Sequential variants of a nanobody against a CI repressor-like protein from Flavobacterium

The target was a bacteriophage CI repressor-like protein from Flavobacterium, possibly one domain of it: MIDIQRRFHKKRDDDPKDLGNFIQWHIEQNKIKKRSVSDYLGVLPTTLNQYFKQSSFQFSILWRISLAVKHNFLMELGEQLNIPYETKAEKALKAQLLEKEEQIKTLENQLVVYKAISKVTQ
The starting binder was a 122-residue nanobody, numbered sequentially along the chain: QVQLQESGGGSVQAGGSLTLSCAASGYIDPRSKMGWFRQAPGKENEGVAAISIFFGSTTYADSVKGRFTISRDNAKDTVYLRMNSLKPEDTAIYYCASGRGGYFNKYLVDYWGQGTQVTVSS

Computed backbone of the complex, before any changes:
């Protein structure tokens, strides 16, 4: 007995729409040859064009397309979720920025003192 | 090079409604969000609402959820902010903004409008 609900799955308002178009836009905008993508995926160019028409597809297809074009679609789609996320690299850069800000404050204070000394010894 | 032009600001009594419009000229990266920030006197600039161009997903500040609705005209590169049940606390300069990012971060904004005043009197 086939599960009828699984065969007639309804789209949700919060589903990603036009996932295929999102990927197609990137490929066209960056002038990536569709043939090179379809060759990497091991599919016909017509199959790739069918992916572009789909609102969603298997995650493995998205993963392979990302590798084929050397572009992190997963990060770009993550931006669309609007869920806060701080990468380890961002955390490290924030720490480095704080360190450099303290160094600048120290140097500015030293410069103020040095200029004051220079005026007095003239 | 993108210009954002706000309209629809003005004065209204508490409990009233206003609709802001923001028309974009020029090319906007479709991976962007368009939306609204506001700045009340003596307060920090805060995000109000945003809509994804590509996917149409929306997000709202907690202070406006259920009262404000953001929408986009797919054909015109125009976003609308319908503000209902307005409170004196909503008094601010409202800025249209466009940029890539996961949530309300003014440092990720690529383009700002000039701002429109919204005043809610008690």
């Amino acid at each position: 007995m086939i599960d009828i609900q699984r065969r007639f799955h309804k789209k949700r308002d919060d589903d990603p729409k036009d996932l295929g178009n999102f990927i197609q836009w990137h490929i066209e905008q960056n002038k990536i040859k569709k043939r090179s993508v379809s060759d990497y995926l091991g599919v016909l160019p017509t199959t790739l064009n069918q992916y572009f028409k789909q609102s969603s597809f298997q995650f493995s297809i998205l993963w392979r397309i990302s590798l084929a074009v050397k572009h992190n679609f997963l990060m770009e789609l993550g931006e669309q979720l609007n869920i806060p996320y701080e990468t380890k690299a961002e955390k490290a850069l924030k720490a480095q920025l704080l360190e450099k800000e303290e160094q600048i404050k120290t140097l500015e204070n030293q410069l103020v003192v040095y200029k004051a000394i220079s005026k007095v010894t003239q | 090079q993108v210009q954002l032009q706000e309209s629809g600001g003005g004065s209204v009594q508490a409990g009233g409604s206003l609709t802001l419009s923001c028309a974009a000229s020029g090319y906007i990266d479709p991976r962007s969000k368009m939306g609204w920030f506001r700045q009340a006197p003596g307060k920090e600039n805060e995000g109000v609402a945003a809509i994804s161009i590509f996917f149409g997903s929306t997000t709202y500040a907690d202070s406006v959820k259920g009262r404000f609705t953001i929408s986009r005209d797919n054909a015109k590169d125009t976003v609308y902010l319908r503000m209902n049940s307005l409170k004196p606390e909503d008094t601010a300069i409202y800025y249209c903004a466009s940029g890539r990012g996961g949530y309300f971060n003014k440092y990720l904004v690529d383009y700002w409008g000039q701002g429109t005043q919204v005043t809610v009197s008690s």

The target site combined helical residues, among them N21, F22, W25, E76, Q80, L97 and E101, with loop residues such as K17, N82 and P84. It therefore offered nonpolar and aromatic surface beside several acidic side chains. In the starting model, binder F54 and F55 (CDR2) covered F22 and its neighbours, R31 (CDR1) and R100 (CDR3) paired with E76, and Y103 (CDR3) lay against N82 and P84.

All structures here are models, and every effect on binding is a computed estimate, taken from how a structure prediction model judged the interface; nothing was measured. Each variant was made from the parent, the best-ranked design so far, and replaced it only by ranking higher.

1. The first variant, S52A/F54W, changed two CDR2 positions. It was predicted to be advantageous and became the parent. S52 had hydrogen-bonded to target Q80, and A52 made almost no contact. W54 kept the contacts of F54 with N21, F22 and W25. The larger aromatic surface of tryptophan may have outweighed the lost hydrogen bond, although the two replacements were not separated.

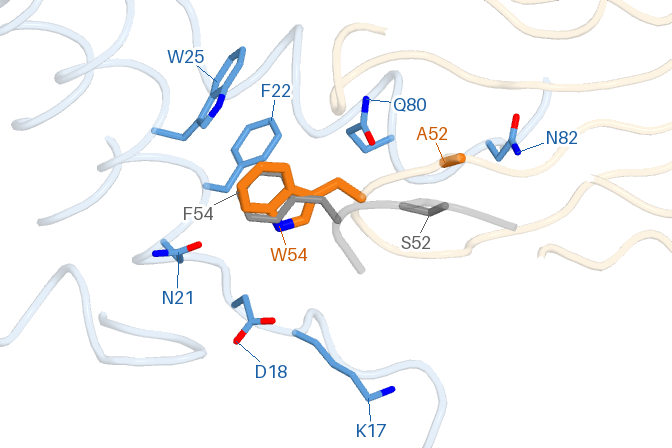
Close-up of S52A/F54W, with the old side chain in gray, the new one in orange and target residues, including N21, F22, W25 and Q80, in blue. The close-ups each come from a single predicted structure, whose polar contacts are dashed; the discussion ignores those that don't recur across predictions.

2. K33E/F55R altered CDR1 and CDR2 together. Predicted binding was greatly reduced, and the parent stayed. K33 had hydrogen-bonded to N82 and to the backbone of E79, while F55 had lain among P16, K17, L19, F22, L77 and Q80. The variant gave no pose the model trusted. Probably the new charges were unfavourable, with E33 facing acidic E79 and R55 facing nonpolar surface and K17.

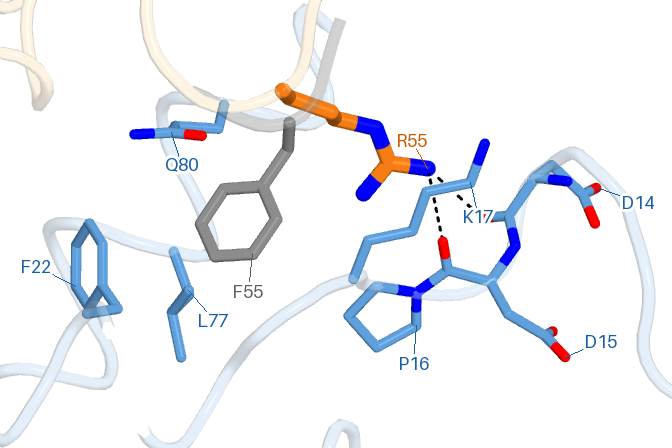
Close-up of F55R, with target residues including P16, K17, F22, L77 and Q80.

3. W54P/S57F replaced two CDR2 residues. The variant was much less likely to bind, by the model, and was not carried forward. W54 had covered N21, F22 and W25, and S57 had touched L81 and hydrogen-bonded to the backbone of Q80. No reliable pose remained to show new contacts. Proline lacks an aromatic ring and phenylalanine cannot hydrogen-bond through its side chain, so either change could have contributed.

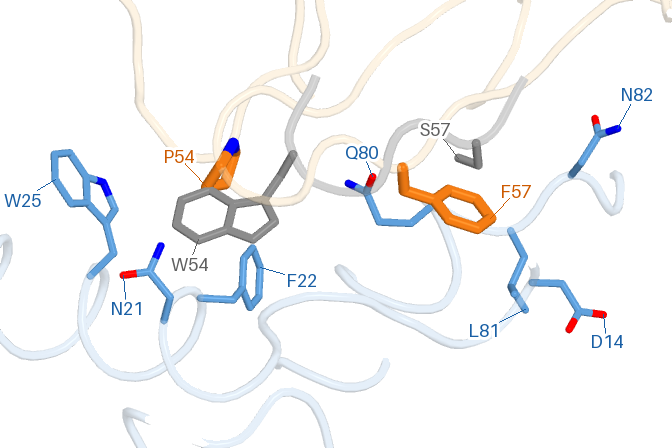
Close-up of W54P/S57F, with target residues including F22, W25, Q80 and L81.

4. In R31Y/Y103S, CDR1 gained a tyrosine and CDR3 lost one. The variant ranked lower, so the parent was retained. Y31 still lay against F22 and W25 and gained a hydrogen bond to H26, but the salt bridge from R31 to E76 was gone. S103 exchanged contact with P84 for a hydrogen bond to the backbone of Y85. Loss of a positive charge and of an aromatic ring plausibly cost more than the new hydrogen bonds returned.

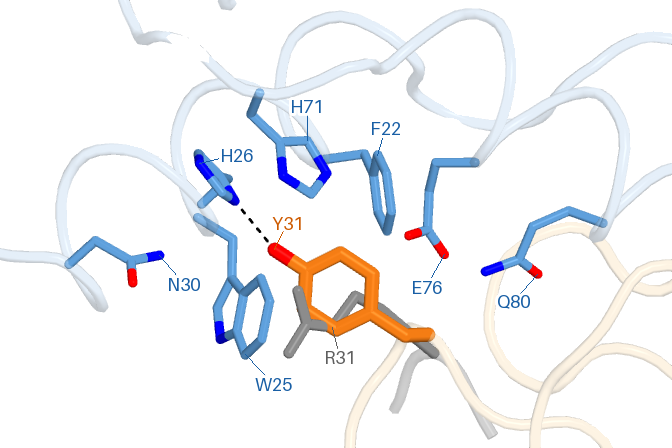
Close-up of R31Y, with target residues including F22, W25, H26, E76 and Q80.

5. A50S/S57T made two small changes in CDR2. It was predicted to improve binding and became the parent. S50 added a side-chain hydrogen bond to N82, beside the backbone one already present at this position. T57 kept every contact of S57, with Q80, L81 and N82. The added hydroxyl at position 50 is a likely contributor, but the share of each replacement is unknown.

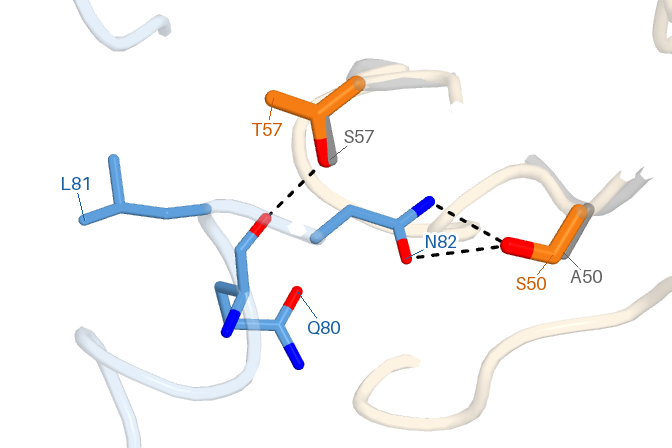
Close-up of A50S/S57T, with target residues Q80, L81 and N82.

6. T59K/R100Q moved a positive charge into CDR2 and removed one from CDR3. Predicted binding was essentially unchanged, and the parent was kept. K59 touched P84 where T59 had touched N82; Q100 lost the salt bridge of R100 to E76 and held no lasting contact. Elsewhere, W54 and Y103 gained hydrogen bonds to the target backbone, which may have offset the loss.

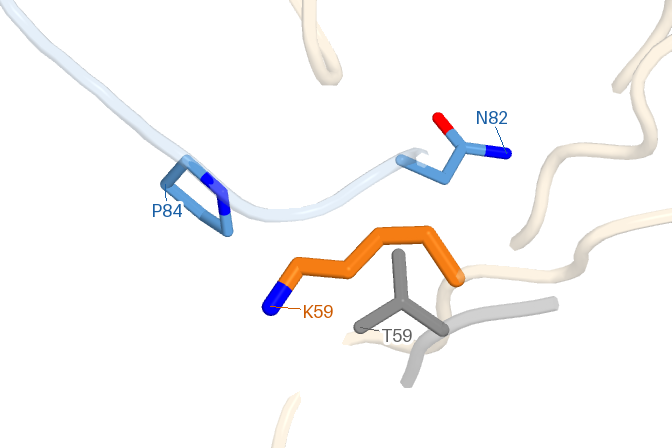
Close-up of T59K, with target residues N82 and P84.

7. K33R/Y107R placed arginine in CDR1 and CDR3. The variant was predicted to impair binding and was set aside. R33 hydrogen-bonded to the backbone of Q80 but gave up the contacts of K33 with E79 and N82. Y107 had lain against L97 and E101, whereas R107 found no stable partner. A charged side chain probably suits the nonpolar surface near L97 poorly, despite the acidic residue beside it.

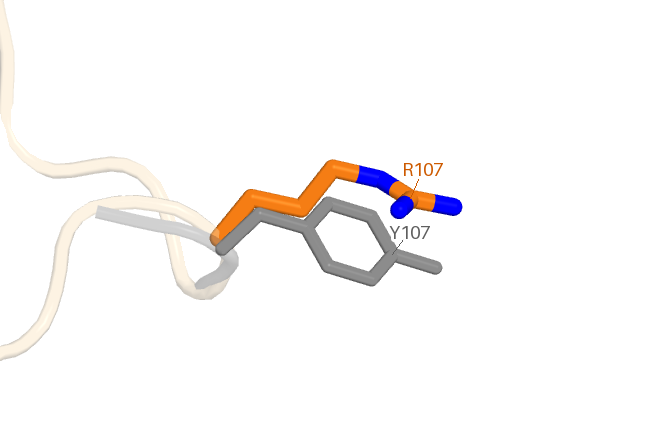
Close-up of Y107R, the old binder laid onto the new pose, with no target residue close enough to be drawn.

8. T59L/Y107F made one position in CDR2 and one in CDR3 less polar. It was more likely to bind, by the model, and became the parent. L59 reached P84 as well as N82. F107 lost the hydrogen bond of Y107 to E101 but spread over K94, L97 and L98. Greater nonpolar contact offers a reasonable explanation, shared between two untested halves.

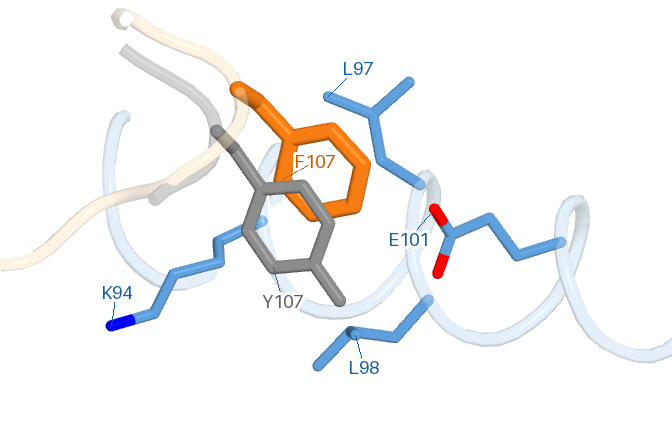
Close-up of Y107F, with target residues K94, L97, L98 and E101.

9. W54G/K106H combined a CDR2 and a CDR3 replacement. It was predicted to be severely damaging, leaving the parent in place. G54 kept only a backbone hydrogen bond to Q80 in place of the contacts of W54 with N21, F22 and W25. H106 lost the salt bridge of K106 to E101. The missing aromatic side chain is the likelier main cause, though the pair was not separated.

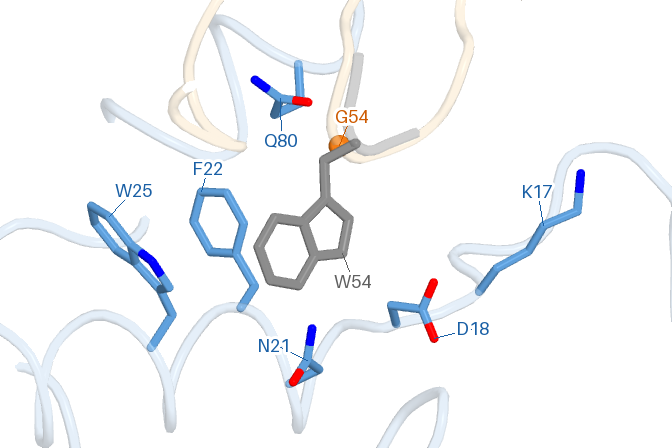
Close-up of W54G, with target residues including N21, F22, W25 and Q80.

10. Y27F/G101L changed the edge of CDR1 and a CDR3 glycine. The variant ranked higher and became the parent. Its own contacts do not explain why: F27, like Y27, only grazed W25, and L101 had no stable contact. R31 and R100 even lost their salt bridges to E76, while W54 gained a hydrogen bond to the backbone of K17 and Y103 reached E79.

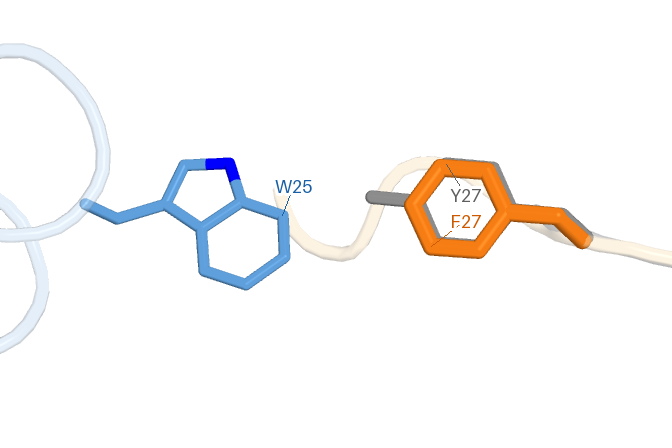
Close-up of Y27F, with target residue W25.

11. F27V/G102S was tolerated, with predicted binding about equal to that of the parent, which was kept. V27 lost the marginal contact with W25. S102 formed a hydrogen bond to E79, but K33 no longer touched that residue. These small exchanges may simply have balanced.

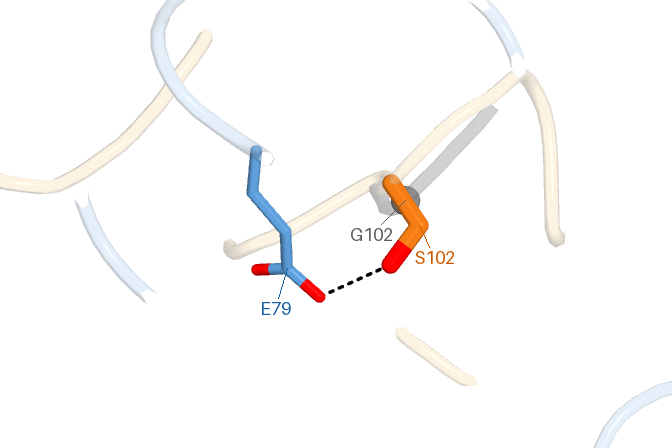
Close-up of G102S, with target residue E79.

12. W54F/Y103I reduced aromatic surface in CDR2 and CDR3. Predicted binding fell sharply, and the parent remained. F54 still met N21 and F22 but lost W25 and the hydrogen bonds of W54 to the backbone of K17 and D18. I103 kept none of the contacts of Y103 with E79, N82, I83, P84 and Y85. Isoleucine is nonpolar but not aromatic, which may matter here.

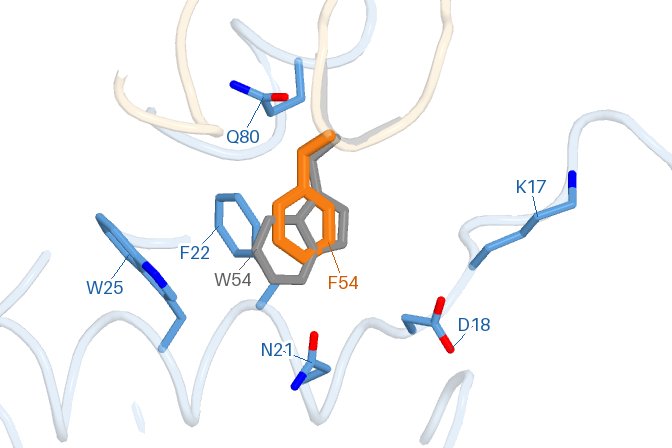
Close-up of W54F, with target residues including K17, D18, N21, F22 and W25.

13. T57W/Y103R put a large ring in CDR2 and a charge in CDR3. It was far less likely to bind, by the model, and was rejected. The parent's T57 had contacted Q80, L81 and N82, and its Y103 the stretch from N82 to Y85. The variant had no dependable pose. The bulk of W57 and the loss of the ring at 103 are both plausible causes.

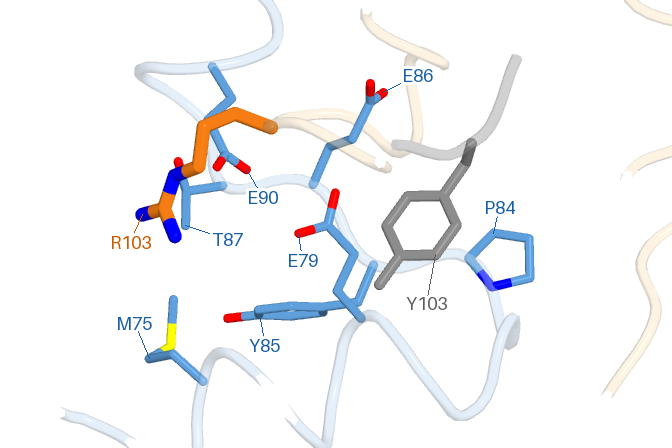
Close-up of Y103R, the variant laid onto the earlier design's pose, with target residues including E79, P84, Y85 and E86.

14. Y103K/F107L removed two aromatic rings from CDR3. The variant ranked lower, and the parent was unchanged. K103 touched only P84, and L107 merely brushed L97, where F107 had covered K94, L97 and L98. The salt bridge of K106 to E101 also disappeared. Smaller contact area at both positions fits the result.

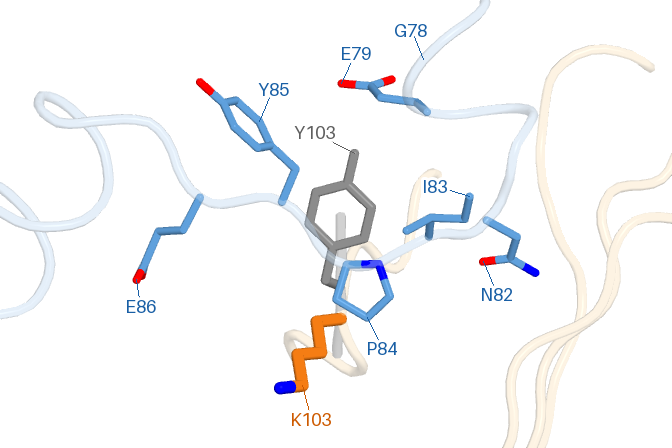
Close-up of Y103K, with target residues including E79, N82, I83, P84 and Y85.

15. S50H/F107W enlarged one side chain in CDR2 and one in CDR3. It was predicted to be damaging and was not adopted. H50 preserved the hydrogen bond to N82, but W107 lost all lasting contact with K94, L97 and L98. Tryptophan may be too large for the place phenylalanine occupied.

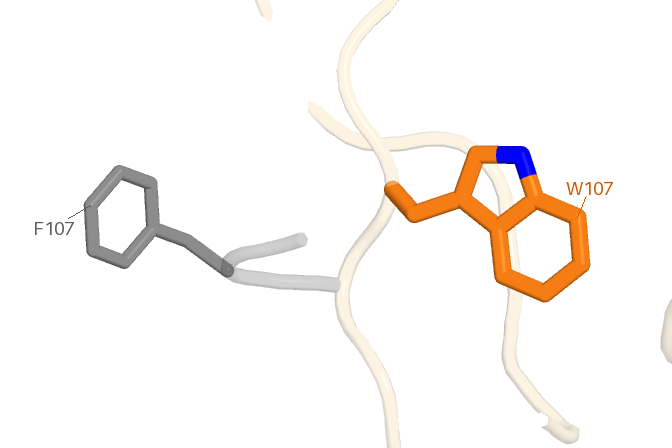
Close-up of F107W, the old binder laid onto the new pose, with no target residue close enough to be drawn.

16. R31K/Y103F kept the charge in CDR1 and the ring in CDR3. Predicted binding was unchanged, so the parent stood. K31 retained F22 and W25 and gained a salt bridge to E76. F103 held the same five target residues as Y103. Conserving charge and aromaticity probably explains the tolerance.

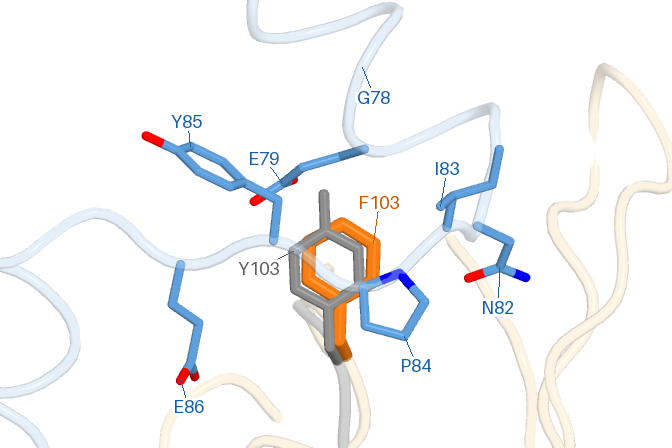
Close-up of Y103F, with target residues including E79, N82, I83, P84 and Y85.

The best-ranked design carried S52A/F54W, A50S/S57T, T59L/Y107F and Y27F/G101L, and was predicted to bind far better than the starting nanobody: QVQLQESGGGSVQAGGSLTLSCAASGFIDPRSKMGWFRQAPGKENEGVASIAIWFGTTLYADSVKGRFTISRDNAKDTVYLRMNSLKPEDTAIYYCASGRLGYFNKFLVDYWGQGTQVTVSS

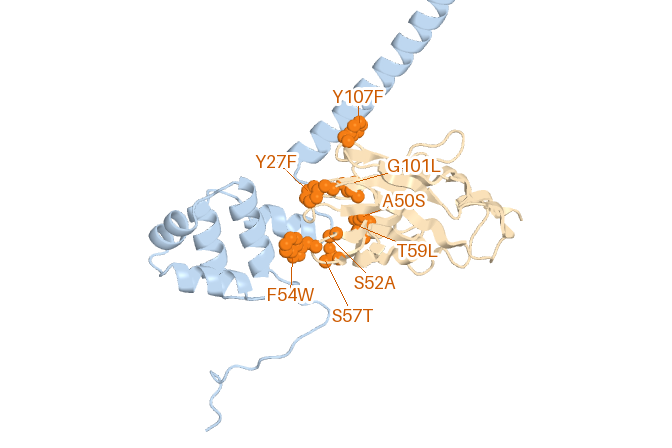
The whole final complex, with the target in pale blue, the binder in pale orange and the side chains that differ from the start as orange spheres.

For this target, the predictions favor a binder with aromatic side chains at three places. Position 54 should carry tryptophan against N21, F22 and W25; proline, glycine and phenylalanine all accompanied steep losses. Position 103 needs a flat ring along E79 to Y85, where tyrosine and phenylalanine ranked alike and serine, isoleucine, lysine and arginine fell in poorer variants. Position 107 favors phenylalanine over K94, L97 and L98, and arginine, leucine and tryptophan there should be avoided. At position 57, a small hydroxyl side chain suits Q80 and L81 better than a bulky ring. Serine at 50 and leucine at 59 are supported more tentatively, as is keeping phenylalanine at 55. Near the acidic residues, lysine is preferred at 33 and a positive charge at 31, whereas the charge at 100 seemed dispensable. Because every variant paired two replacements, these preferences remain provisional until each is tested alone.